A nanobody against L-rhamnose mutarotase

Target, L-rhamnose mutarotase from Clostridia: MERVAFRLKLRPGKKEEYKKMHDEIWPEMLAVLAEAKISNYTIWCSGDDLFGYYEVPDRNHSNRVLASSPVIARWNEVMANIYYPDIDPETGTVREMELMFKYNLTE

Starting nanobody, numbered sequentially along the chain: QVQLQESGGGLVQPGGSLRLSCAASGFTFSLYRMGWFRQAPGKEREFVAASTSAVDYTNYADSVKGRFTISTDNAKNTVYLQMNSLNSGDTAVYYCAAQSVWLGVPPSEELANYWGQGTQVTVSS

The target site combines a helical stretch around Asn63 to Glu77, a loop from Tyr83 to Glu96, and strand residues such as Leu8. The binder's CDR3 spans helices and loop, CDR2 lies against the loop, and CDR1 reaches both. Every structure and binding outcome here is computed, and nothing has been measured. Each variant is compared with the baseline, the best design up to that point.

With N113F, the modelled interface improves. In CDR3, Asn113 hydrogen-bonds to the backbone of target Ala67, whereas phenylalanine covers Ala67, Ser68, Ser69, Ile72 and Ala73. These mostly small side chains probably leave room for a flat ring. Binder Tyr32 also gains a hydrogen bond to target Glu77, although binder Glu110 loses its salt bridge to target Arg64. This variant becomes the baseline.

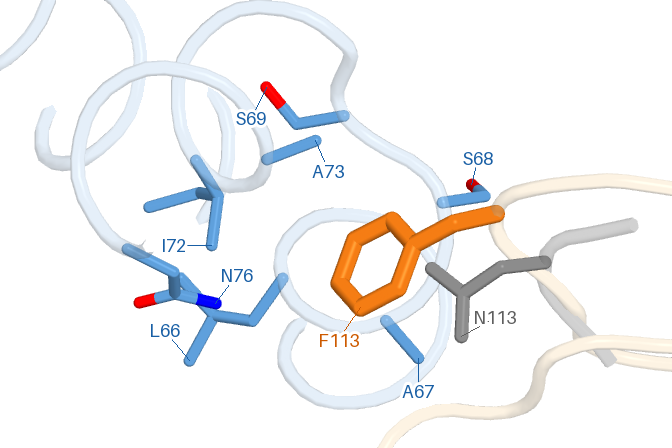
N113F, with the old side chain gray, the new one orange, and target residues including Ala67, Ser69 and Ala73 blue. In every panel, a dashed line is a polar contact in that particular model; the text counts only contacts that most of the models share.

T28D with Y57L is predicted to bind far worse. Thr28 in CDR1 hydrogen-bonds to target Glu77, and Tyr57 in CDR2 rests on target Glu90, Thr91 and Gly92. The variant has no reliable pose, so repulsion between aspartate and Glu77 and loss of the ring are only possible causes.

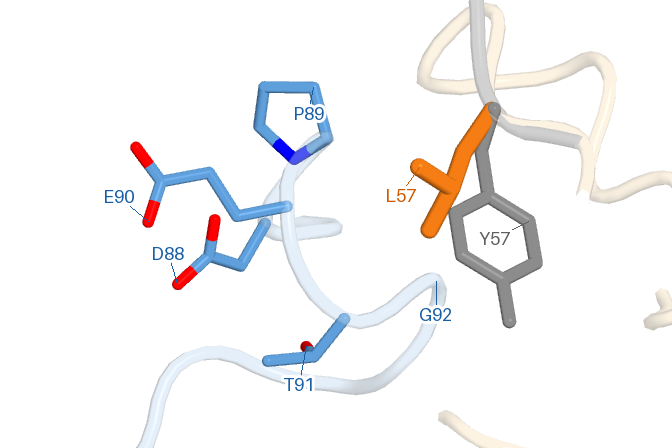
Y57L overlaid on the earlier pose, beside target Pro89 to Gly92.

The CDR3 pair V101F and F113Y is expected to reduce affinity sharply. Val101 touches target Pro85 and Ile87 and pairs its backbone with Val94, while Phe113 covers the helical patch. No dependable complex emerges; crowding by either larger side chain could be responsible.

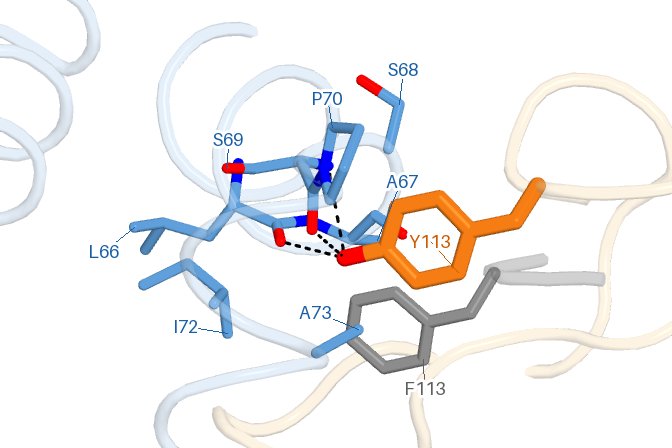
F113Y near target Ala67, Ser69 and Ala73.

R33L alone makes the modelled interface deteriorate severely. Arg33 in CDR1 only grazes target Thr91, Gly92 and Thr93, yet the leucine variant cannot be placed with confidence. Such light contacts do not explain the result.

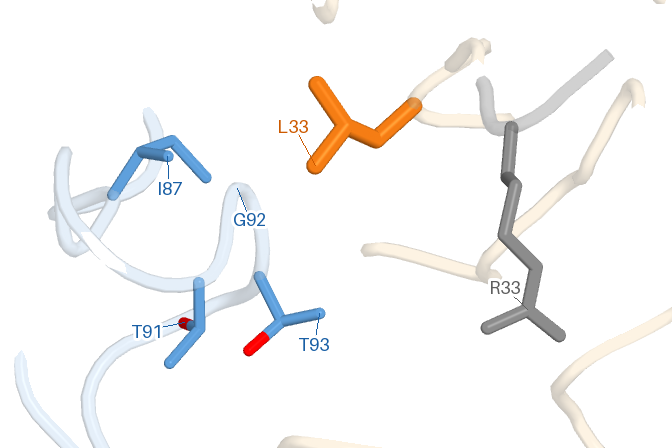
R33L beside target Thr91, Gly92 and Thr93.

Y32H with V55A is expected to hurt greatly. Tyr32 in CDR1 hydrogen-bonds to target Glu77, and Val55 in CDR2 meets target Ile87 and Pro89. The shorter replacements may fail to reach these partners, but their pose is too uncertain to tell.

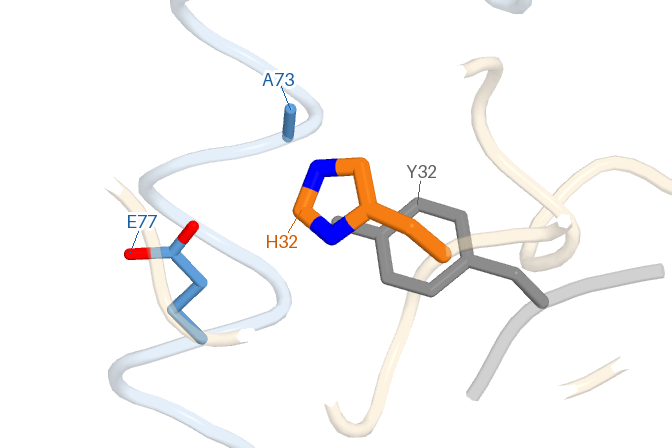
Y32H with target Ala73 and Glu77.

A variant carrying L103Q and V105Q is predicted to bind much worse. In this baseline's CDR3, Leu103 lies against target Val4, Phe6, Val94 and Glu96, and Val105 against Asn63. The glutamines find hydrogen bonds to target Tyr41, Tyr54, Ser62 and Tyr83, but the pose shifts and binder Val101 loses its backbone pairing. The new polar bonds apparently fail to repay what is lost.

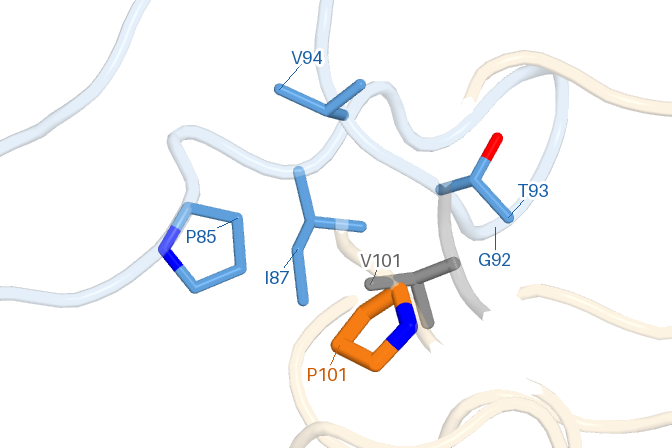
V101P near target Pro85, Ile87 and Val94.

That drawing belongs to the variant tested just before the glutamine pair, V101P with L111Y, which leaves predicted affinity essentially unchanged. Pro101 gives up target Ile87 but keeps Pro85 and the backbone bond to Val94, presumably through its carbonyl. Binder Tyr111 adds target Asn63 to leucine's contacts with Arg64 and Ala67, while binder Thr28 loses its bonds to target Glu77. Gains and losses may cancel. Neither variant is carried forward.

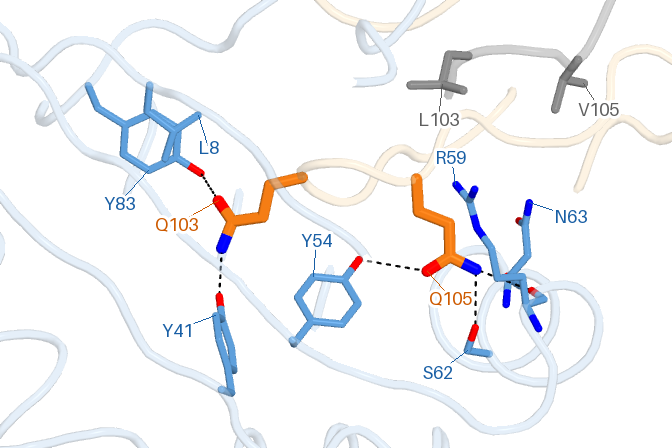
L103Q and V105Q near target Tyr41, Tyr54, Ser62 and Tyr83, with the old binder overlaid on the new pose.

With Y57V and Y114R, the modelled interface deteriorates greatly. Val57 touches only target Pro89, abandoning tyrosine's coverage of Glu90 to Gly92. In CDR3, Tyr114 merely brushes target Ala73, and arginine finds no lasting partner. The lost loop coverage is a plausible cause, though it is not isolated.

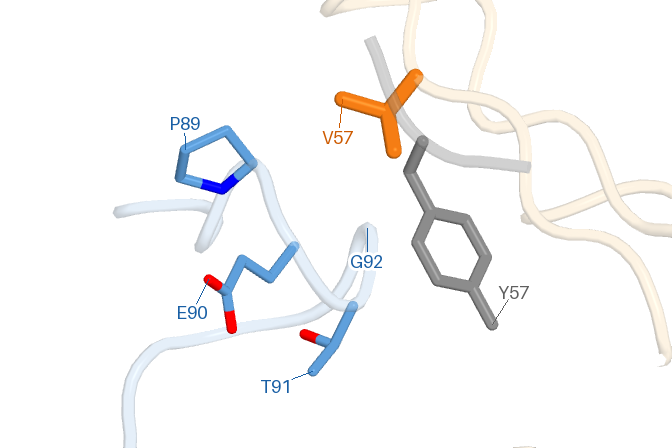
Y57V against target Pro89, Glu90, Thr91 and Gly92.

Combining R33S with L103Q is expected to reduce affinity steeply. The mutations shorten a side chain at the edge of the target loop and put an amide where leucine meets target Val4, Phe6 and Val94. Without a trustworthy pose, their effects remain unresolved.

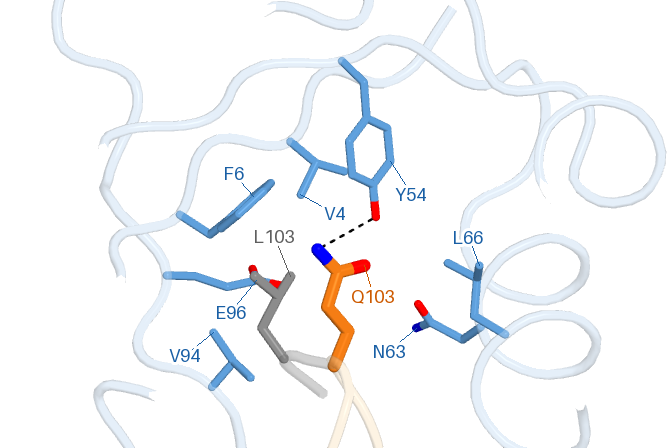
L103Q among target Val4, Phe6, Val94 and Glu96.

V105H by itself is predicted to bind far worse. Histidine keeps valine's contact with target Asn63, adds a hydrogen bond to it and reaches Arg59. However, binder Tyr32, Ser100 and Leu111 lose contacts with target Glu77, Ala67 and Arg64, respectively. The larger ring may unseat the binder elsewhere.

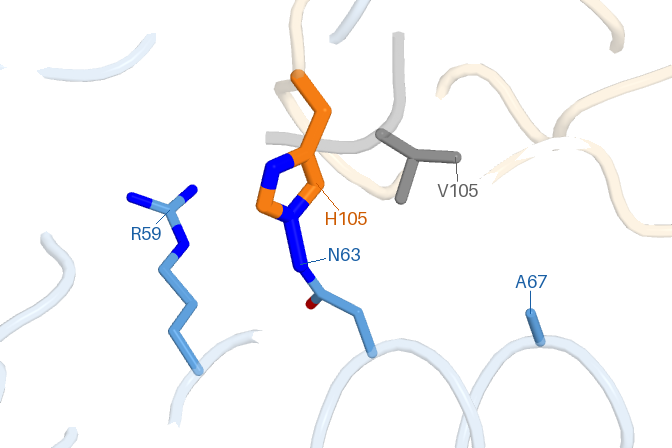
V105H beside target Arg59 and Asn63.

Y57E with W102I is expected to hurt severely. Tyr57 covers the target loop, while Trp102 in CDR3 sits against target Phe6, Tyr54, Leu66 and Val94 and hydrogen-bonds to Tyr54. The variant has no convincing pose, perhaps because it sheds aromatic surface and brings an acid near target Glu90.

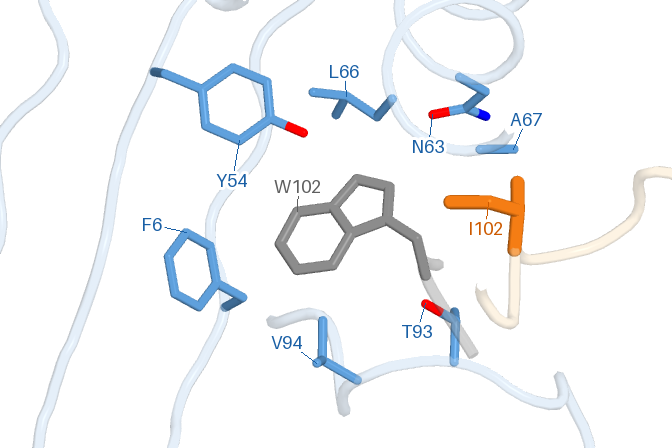
W102I among target Phe6, Tyr54, Leu66 and Val94.

L103Y and Y114V together are predicted to bind worse. Tyr103 leaves leucine's site near target Phe6 for Leu66, Ala67 and Ile72, and Val114 lacks even tyrosine's faint contact with target Ala73. Binder Phe113 loses target Ala67, suggesting that the rings compete for the same surface.

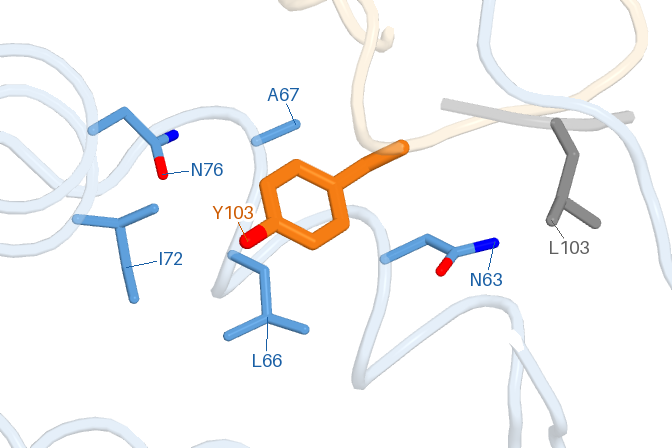
L103Y near target Leu66, Ala67 and Ile72, with the old binder overlaid on the new pose.

Y32R makes the modelled interface deteriorate sharply. Arginine could in principle replace tyrosine's hydrogen bond to target Glu77 with a salt bridge, but no reliable pose results. Complementary charge seems insufficient here, and the tyrosine's shape may matter more.

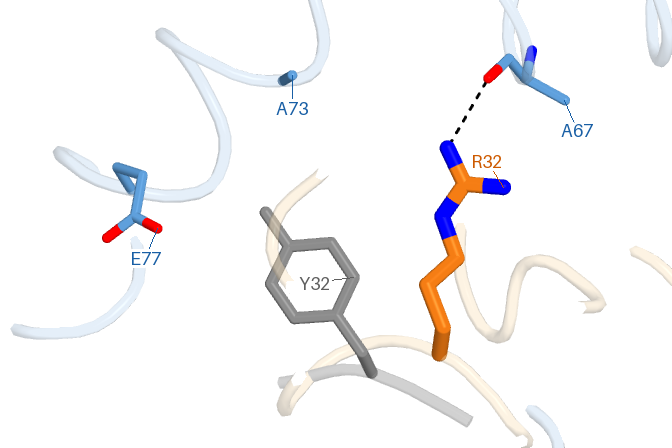
Y32R with target Ala67, Ala73 and Glu77.

W102Y with G104R is expected to enhance affinity. Tyr102 exchanges tryptophan's site near target Phe6 and Tyr54 for Leu8, Asn76, Tyr83 and Pro85. Where Gly104 in CDR3 offers a backbone bond to target Asn63, arginine forms a salt bridge with Asp88 and touches Glu96. Binder Glu110 also regains its bridge to target Arg64. Better charge pairing may contribute, but neither mutation can be credited alone. Both enter the baseline.

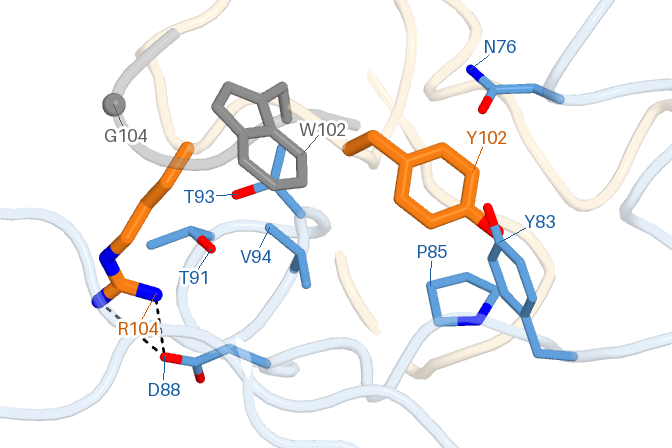
W102Y and G104R with target Asn76, Tyr83, Pro85 and Asp88.

On adding R33L and P107L, the modelled interface improves. Leu33 trades arginine's hydrogen bond to the backbone of target Thr91 for packing against Gly92 and Thr93. Position 107 in CDR3 has no steady target contact before or after. Binder Leu103 gains a backbone bond to target Asn63, and binder Tyr102 exchanges target Leu8 and Tyr83 for Val94. Since R33L alone is predicted to hurt the earlier baseline, its effect may depend on the altered CDR3, or P107L may supply the gain. Both are carried forward.

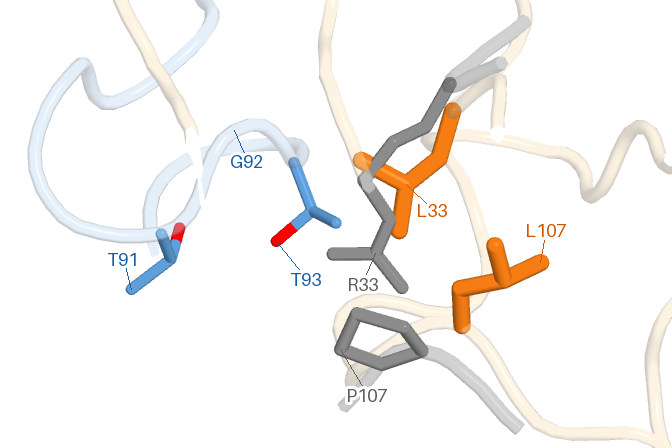
R33L and P107L, with target Thr91, Gly92 and Thr93.

L103F is expected to reduce affinity. Leu103 now lies against target Asn63, Leu66 and Ala67. Phenylalanine keeps Leu66 and Ala67 but loses both the packing and the backbone bond at Asn63, so a ring probably fits less well than a branched chain.

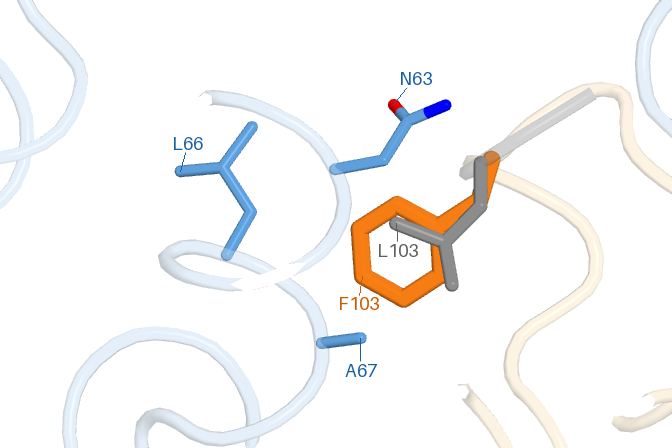
L103F against target Asn63, Leu66 and Ala67.

The variant with Y102R and L103R is predicted to bind much worse. Arg102 leaves tyrosine's target partners Asn76 and Pro85 for Leu66 and Ala67, and pairs its backbone with Val94. Arg103 keeps its backbone bond but turns toward target Phe6 and Val94. Placing charges against these nonpolar residues is probably costly.

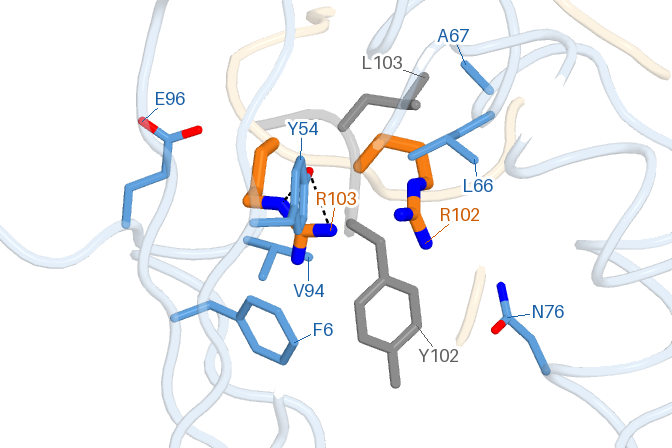
Y102R and L103R among target Phe6, Leu66, Ala67 and Val94.

L111Y with the reversion F113N is expected to hurt. Tyr111 keeps target Asn63 and Arg64 but loses Ala67. Asn113 recovers its bond to the backbone of target Ala67 at the expense of ring contacts with Ser68, Ser69, Pro70 and Ala73. This agrees with the earlier preference for phenylalanine, although Tyr111 may share the cost.

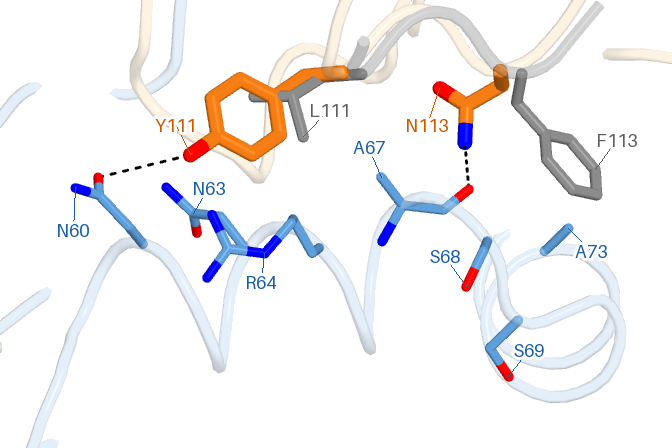
L111Y and F113N near target Asn63, Arg64, Ala67 and Ala73.

The best design overall carries R33L, W102Y, G104R, P107L and N113F. It has a confidently modelled interface and is predicted to bind far better than the starting nanobody.

Final sequence: QVQLQESGGGLVQPGGSLRLSCAASGFTFSLYLMGWFRQAPGKEREFVAASTSAVDYTNYADSVKGRFTISTDNAKNTVYLQMNSLNSGDTAVYYCAAQSVYLRVPLSEELAFYWGQGTQVTVSS

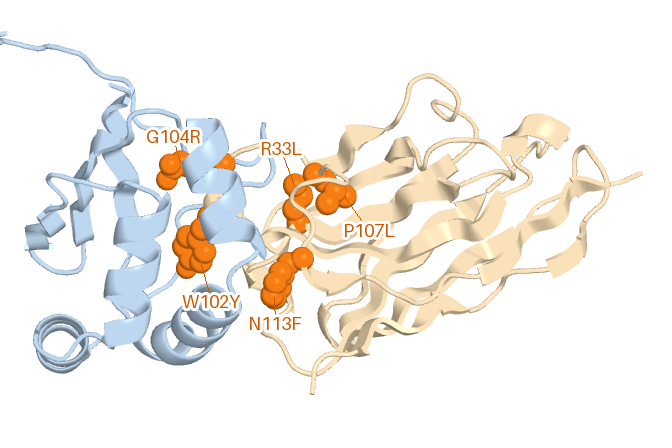
The final complex, with the target pale blue, the binder pale orange and the changed side chains as orange spheres.

Against the target's helical stretch, the predictions favor phenylalanine at binder position 113, leucine at 103, and Leu111 and Glu110 beside target Arg64. Along the target loop, they favor a compact residue at binder position 101 that pairs its backbone with target Val94, supported by binder Val55 and the ring of Tyr57. Binder Tyr102 and Arg104 are favored as a pair, with the arginine bridging to target Glu96 in the final model. Binder Leu33 is favored only alongside that pair and Leu107, while Thr28 and Tyr32 are best retained.

The predictions argue against polar or aromatic replacements at binder position 103, histidine at 105 and arginine at 32, and every variant lacking a ring at 57 or 102 fares poorly. On this surface they tend to reward a close fit that preserves neighboring contacts over an added hydrogen bond.